# Minibinder edits against a phosphoribulokinase/uridine kinase domain-containing protein

The target was a phosphoribulokinase/uridine kinase domain-containing protein from Eurotiales.

Target sequence: MDAVYAQVVESIYSRAIIHDKPRFLVAIAGAPGSGKTTLANALTERLNAMPASIRRHTVCVPMDGFHLSRAELDQLPNRKEAYVRRGAPWTFDVSGFIMFVQRLRKWAEKDTSPFHNQTTPPPSPSSSEILHAPSFDHEKKDPVTDGISITPDTSIIILEGNYLLLDELQWRDVASMVDYRVFVEADLQVARERVAKRHVLAGIEPTLDDGFRRVDQNDFLNAQTISERRLPADLVINGTPEHQSKDN

Starting minibinder: RRRRRRRLRELLNFLREFLNNGLIPFDSLSDSFEDAFAELSGVSSDSFKGFKSPDELFDFFERLIR

In silico complex, binder last:
């Protein structure tokens, strides 16, 4: 995976350097268990670890902070189903996420340099603004307001989430608001196993059999939706390369 | 753009970091890199494919930036 991470970093950097606006927006999408979160974190870390002369400050904003809160889920007429299906596209605050991405897009196009190369009207006072996004508290299982800060010196913003390339009403708008779209492909059975094991390790389910039952009732359905309704990506990578343990 | 030389130097420094540290093989540079090179330099991406070593490519970059 290190070679893949290096190649994705190279691709993102090469696109960012010719990008005509101050900040570069990347979407990383993929099914649960695809490895998209690991990729997004690795890219962010590697981009920020470059020598100062070529470093482009990078922030990762996961979509998981936009889960409907438990209080919001409790108000749904199908709340019992909503808890079973938490993580499905309809269990997120999609309207709030779209508004955030629209605001992020406008902010990313504002001139943050002392040297102006744009002919637009005078810069908005908000060009020095710190943007905030919610994070997700995995212990409380609820969003945390303003858990992520995006500072004005940020050059690359990586959005990471299951549905950033989903061809479904509202979600489909995300792809046109970012500059570069990465999709992490996965063998769905390998992803299924990864998620089931993750549920057990996290203490969400006591046994692997219970983990598989949970995945089959939720995460796997979400993975199928993502696979079936995927918008085009600028880069597709393999998040589930063949492994000896898988073949056993 | 009037700052193309600065961006071209930035791309060269990035390439040095990645190739000299063995992070990616010379023959595995992406289409994104080739497109960036062509846009910043004004030289066809076909010229990029004629280089046989990182040092030849670095020498070419330095001549363009000068």
């Amino acid at each position: 995976m290190d070679a893949v991470y290096a190649q994705v970093v190279e691709s993102i950097y090469s696109r960012a350097i010719i990008h005509d606006k101050p900040r570069f927006l990347v979407a990383i999408a993929g099914a649960p268990g695809s490895g998209k979160t690991t990729l997004a974190n690795a890219l962010t870390e590697r981009l920020n670890a470059m020598p100062a002369s070529i470093r482009r400050h990078t922030v990762c904003v996961p979509m998981d902070g936009f889960h409907l809160s438990r209080a919001e889920l409790d108000q749904l007429p199908n709340r019992k189903e909503a808890y079973v299906r938490r993580g499905a596209p309809w269990t997120f605050d999609v309207s709030g996420f779209i508004m955030f991405v629209q605001r992020l897009r406008k902010w990313a196009e504002k001139d943050t340099s002392p040297f102006h190369n744009q002919t637009t009207p005078p810069p908005s006072p908000s060009s020095s603004e710190i943007l905030h996004a919610p994070s997700f508290d995995h212990e409380k299982k609820d969003p945390v307001t303003d858990g992520i800060s995006i500072t004005p010196d940020t050059s690359i913003i990586i959005l990471e989430g299951n549905y950033l390339l989903l061809d479904e009403l509202q979600w489909r708008d995300v792809a046109s608001m970012v500059d570069y779209r990465v999709f992490v492909e996965a063998d769905l059975q390998v992803a299924r196993e990864r998620v089931a094991k993750r549920h057990v390790l996290a203490g969400i389910e006591p046994t692997l059999d219970d983990g598989f039952r949970r995945v089959d009732q939720n995460d796997f359905l979400n993975a199928q939706t993502i696979s079936e309704r995927r918008l085009p990506a600028d880069l597709v990578i393999n998040g589930t390369p063949e492994h000896q343990s898988k073949d056993n | 753009r009037r700052r193309r030389r600065r961006r071209l130097r930035e791309l060269l420094n990035f390439l040095r970091e990645f190739l000299n540290n063995g992070l990616i093989p010379f023959d595995s540079l992406s289409d994104s890199f080739e497109d960036a090179f062509a846009e910043l330099s004004g030289v066809s991406s076909d010229s990029f494919k004629g280089f046989k070593s990182p040092d030849e490519l670095f020498d070419f970059f330095e001549r363009l930036i000068r």

All structures were computed rather than measured, and each reported effect rests on a prediction model's assessment of the interface.

## The binder's N-terminus, helix 2 and connecting loop

In round 1, R1->H left the ranking essentially unchanged, and the starting design remained the baseline. Neither arginine nor histidine at the binder's N-terminus made a lasting contact with the target.

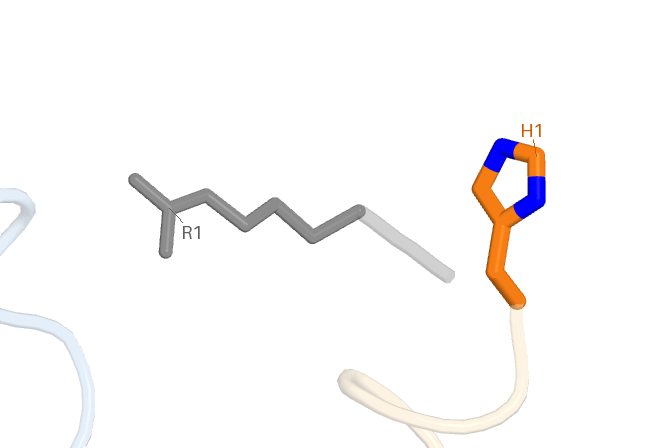
R1->H with the old binder superimposed on the new pose, the old side chain gray and the new one orange; target residues, blue in close-ups, are too distant to appear. Here and below, any dashes link polar atoms that lie close in one sampled model; only those that persist from model to model count as bonds in the text.

Round 2 tested A36->N in helix 2, and predicted affinity fell. Alanine had rested against target S14 and I18. Asparagine kept those contacts and added hydrogen bonds to target S14 and R15, but in helix 1, binder E10 lost its hold on target Y13. The larger side chain may have shifted the binder at a cost the new bonds did not repay. Alanine was retained.

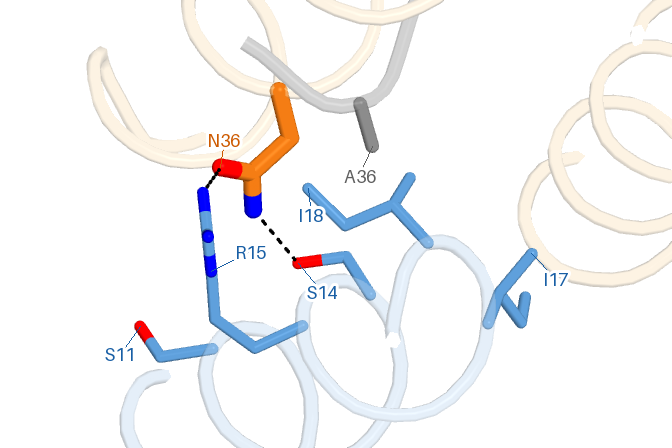
A36->N beside target S14, R15 and I18.

The loop edit S30->G ranked worse in round 3 and was discarded. Serine had hydrogen-bonded to target E10 through both its backbone and its side chain, whereas glycine kept only the backbone bond. Binder E10 again disengaged from target Y13. The serine hydroxyl probably helped anchor the loop to the target carboxylate, and glycine may also have made the loop more flexible.

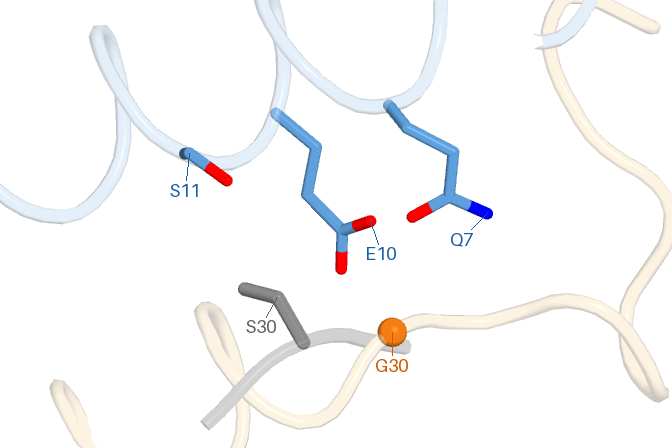
S30->G with target Q7, E10 and S11.

## Helix 1 and the adjoining loop

With E17->F in round 4, predicted affinity rose, and this design became the baseline. Both side chains lay against target P51 and I54, so the partners stayed the same while the chemistry changed. An aromatic ring likely suited these nonpolar residues better than a carboxylate, which is costly to shield from water. The gain came even though binder F14 lost contact with target V9.

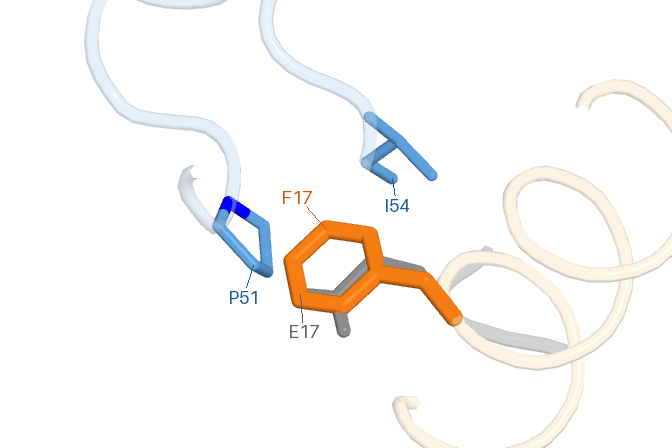
E17->F against target P51 and I54.

Round 5 introduced I24->Y, which ranked worse and was not kept. In the loop, isoleucine had touched target A6, Q7 and E10, and tyrosine retained only A6 and Q7. Some contacts formed along helix 1, but binder F18 left target M50, and the salt bridge between binder D35 and target R15 broke. The long, flat ring may have fitted this site less well than a compact aliphatic group.

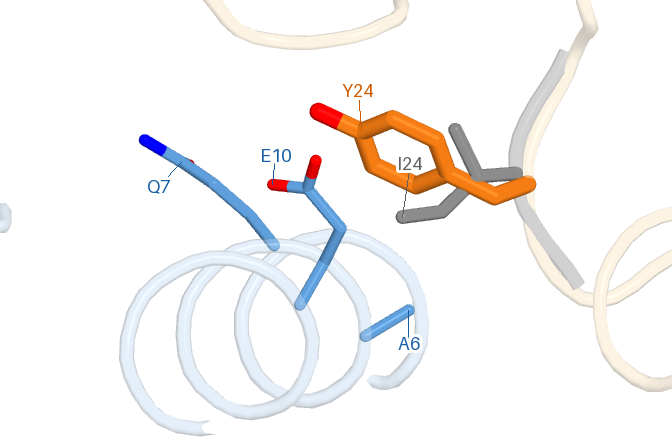
I24->Y near target A6, Q7 and E10.

N13->L, in round 6, made no appreciable difference, so the baseline stood. Asparagine in helix 1 had only grazed target I54, while leucine settled against it. This added hydrophobic contact was apparently too peripheral to matter.

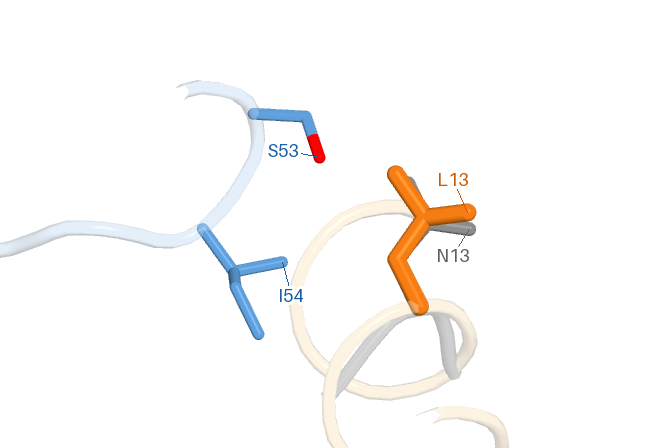
N13->L next to target S53 and I54.

Predicted affinity also held level in round 7 with E10->K, which was not adopted. The binder's glutamate had formed a hydrogen bond to target Y13 and a salt bridge to R56, and had leaned on Y13 and I17. Lysine merely brushed that area. New contacts from binder F14 to target V9, and from binder F33 to target E10 and S14, may have compensated. Either way, the glutamate's polar bonds appeared dispensable.

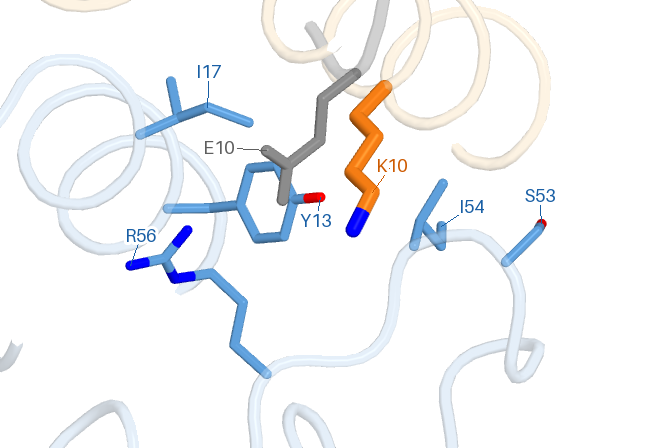
E10->K among target Y13, I17, I54 and R56.

## The binder face along target S11 to I18

Round 8 combined L11->G, L29->Y and A36->V. The design ranked far worse, and none of the edits was carried forward. Glycine in helix 1 gave up most of leucine's contact with target I17, and loop position 29 remained only marginally in touch with target E10. Valine added target I17 to alanine's contacts, while binder S32 separated from target S11 and R15. Lost hydrophobic surface, glycine's low helix propensity and crowding at position 36 were all plausible causes, but could not be separated.

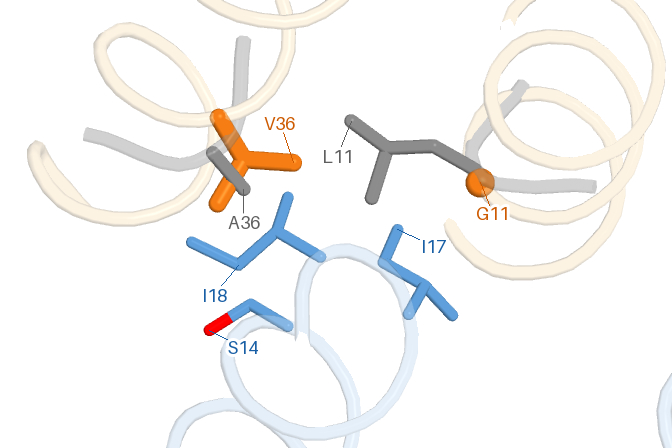
A36->V and L11->G with target S14, I17 and I18.

Predicted affinity fell in round 9, when R7->L, S32->Y and E39->W were made together, and the baseline was kept. Leucine stayed against target I17 but could not reproduce arginine's hydrogen bond to that residue's backbone. Tyrosine still met target S11 and R15, trading serine's hydrogen bond to R15 for one to the backbone of target D234. Tryptophan, like glutamate before it, contacted only target I18. No single edit could be blamed.

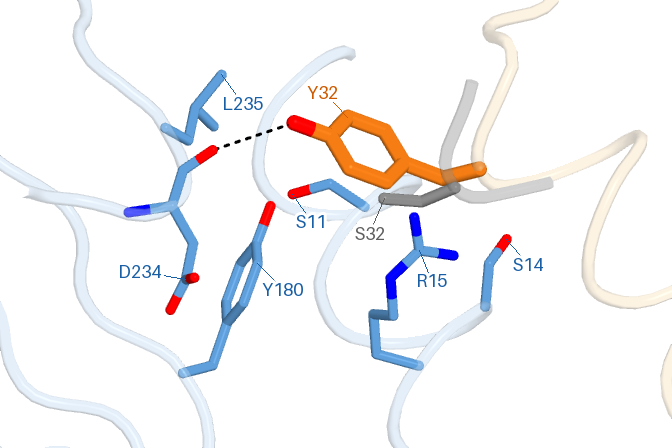
S32->Y with target S11, R15 and D234.

In round 10, the single edit A36->I ranked far worse and was dropped. Isoleucine reached target R15 in addition to S14 and I18, but binder S32 lost its packing against target S11 and R15, and binder D35 lost its salt bridge to R15. As with asparagine, a larger residue gained contacts locally while others were lost, suggesting that helix 2 had little room to spare here.

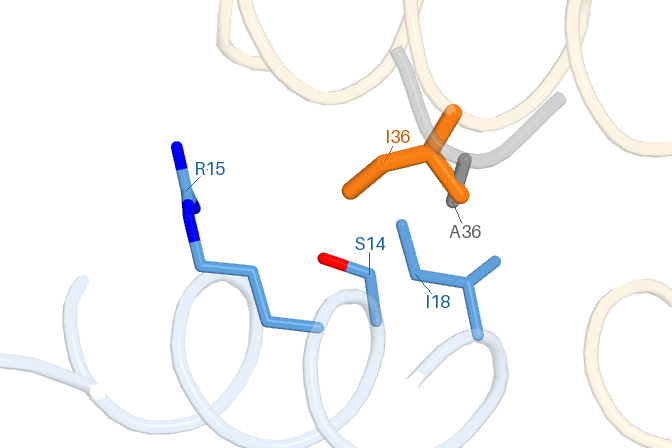
A36->I against target S14, R15 and I18.

S32->F lowered predicted affinity in round 11, so serine stayed. Phenylalanine lay against target S11 and R15, as serine had, but had no hydroxyl with which to bond to R15. Farther away, binder I24 lost target A6 and Q7, and binder F18 lost target E10. A bulky ring at this position may have disturbed the seating of the loop.

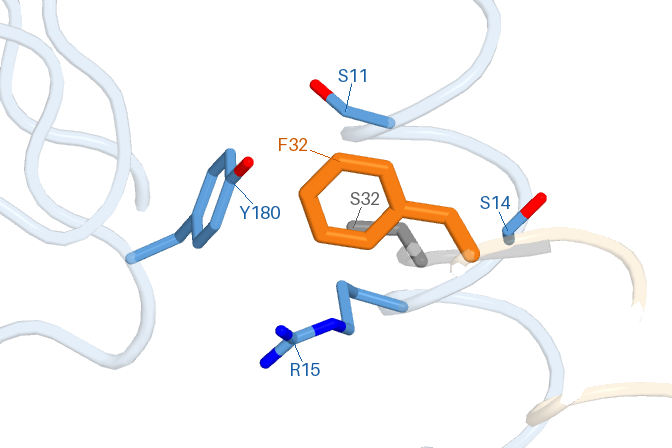
S32->F beside target S11, S14 and R15.

Round 12 brought E39->D and no real change in rank, leaving the baseline as it was. The shorter acid in helix 2 still touched target I18, so this contact did not seem to need glutamate's full length.

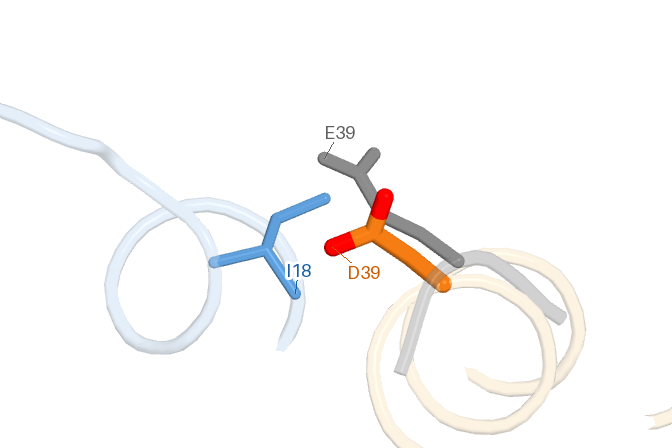
E39->D next to target I18.

## The two binder helices along the target's N-terminal helix

F18->M ranked better in round 13 and joined F17 in the new baseline. In helix 1, phenylalanine had contacted target A6, V9, E10 and M50, whereas methionine contacted only A6. Meanwhile, binder F14 regained target V9. The narrower, flexible side chain may have let F14 settle more closely, although the contacts alone did not fully explain the improvement.

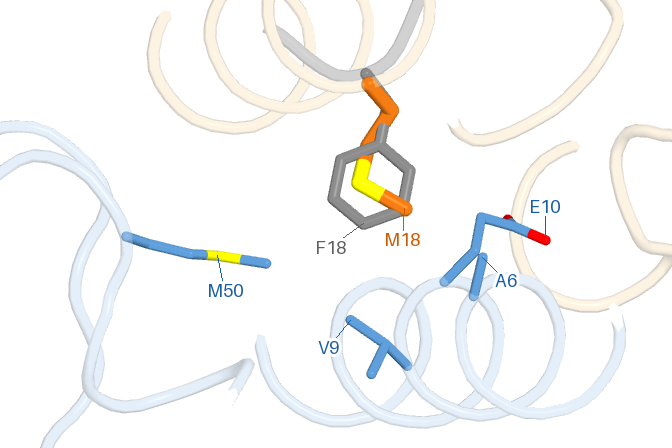
F18->M with target A6, V9, E10 and M50.

Predicted affinity fell sharply with A36->D in round 14, and the edit was rejected. Where alanine had simply rested on target S14, aspartate hydrogen-bonded to it, touched I18 and formed a salt bridge with R15. However, binder S30 lost its backbone bond to target E10, binder S32 its packing on R15, and binder E10 its packing on Y13. Since polar, charged and hydrophobic replacements had each ranked below alanine, size seemed the likeliest common problem, perhaps compounded by their lower helix propensity.

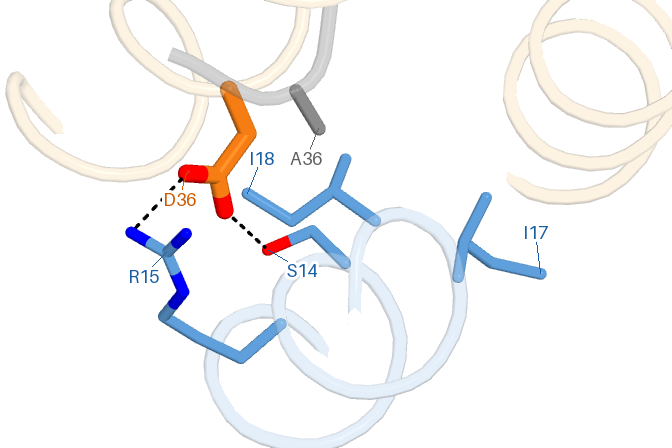
A36->D among target S14, R15, I17 and I18.

Round 15 repeated S32->F on the baseline containing M18. It again ranked worse and was set aside. Phenylalanine kept its packing on target R15 but lost both the hydrogen bond to it and the contact with target S11. The loop contacts were not lost this time, which pointed to a local preference for a small polar residue over an aromatic one.

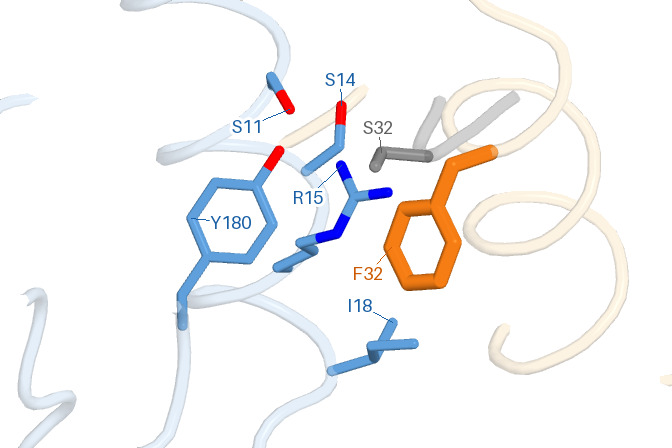
S32->F with target S11, R15 and I18.

In round 16, R1->S, R7->K and N20->E together raised predicted affinity, and all three entered the baseline. Positions 1 and 20 had no persistent target contact before or after. Lysine stayed against target I17 but lacked arginine's hydrogen bonds to the backbone of target I17 and H19. The contacts therefore did not account for the gain. The binder's net charge became more negative, which may have mattered, but no individual edit could be credited.

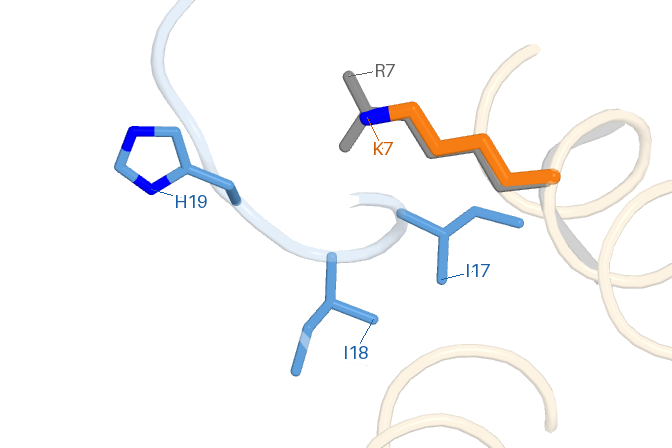
R7->K near target I17, I18 and H19.

Round 17 made three edits in helix 2, F33->Q, A36->G and E39->Q, and the design ranked far worse, so the baseline was retained. F33 had only skimmed target E10 and S14, whereas its replacement packed against E10 and hydrogen-bonded to S14. Q39 preserved the contact with target I18. G36 lost alanine's contact with S14 and scarcely reached I18. Removing that methyl group may have weakened both the packing and the helix, though the other edits could also have contributed.

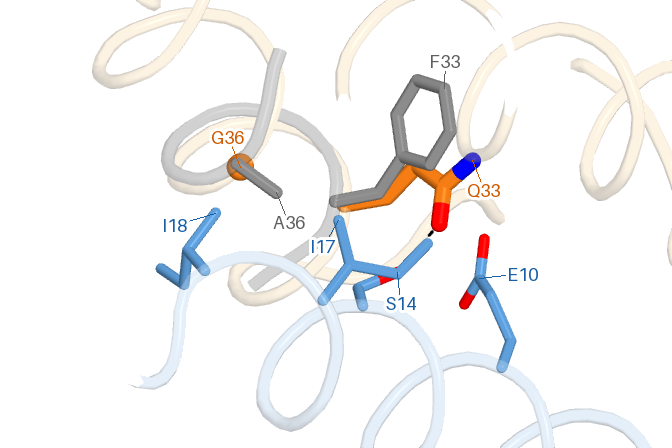
F33->Q and A36->G with target E10, S14, I17 and I18.

## The interface as a whole

The best design came from round 16 and carried R1->S, R7->K, E17->F, F18->M and N20->E. It ranked far better than the starting design, and its interface was predicted with confidence.

Final minibinder: SRRRRRKLRELLNFLRFMLENGLIPFDSLSDSFEDAFAELSGVSSDSFKGFKSPDELFDFFERLIR

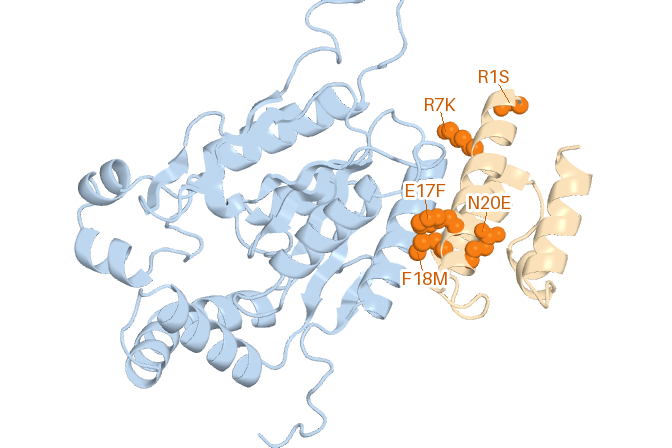
The final complex, with the target pale blue, the binder pale orange and side chains that differ from the start shown as orange spheres.

The predictions favored a largely hydrophobic face on binder helix 1. F14, never itself edited, sat centrally against target V9, E10, Y13, M50 and I54. Beside it, phenylalanine was preferred to glutamate at position 17, over target P51 and I54, and methionine to phenylalanine at position 18, by target A6. Binder K7 and L11 covered target I17, while binder E10 bonded to target Y13 and R56 but tolerated replacement by lysine.

In the loop, the predictions favored isoleucine over tyrosine at position 24, against target A6 and E10, and serine at position 30, hydrogen-bonded to target E10. In helix 2, small residues fared best, with serine at position 32 beside target R15 and alanine at position 36 against target S14 and I18. Binder E39 and L40 completed the cover of I18, and aspartate served about as well at position 39.

The changes to avoid, by these predictions, were aromatics at positions 24 and 32, glycine at position 30, and anything larger than alanine at position 36, even when it offered a new hydrogen bond or salt bridge. Glycine at positions 11 and 36 was also suspect, although it was tested only alongside other edits.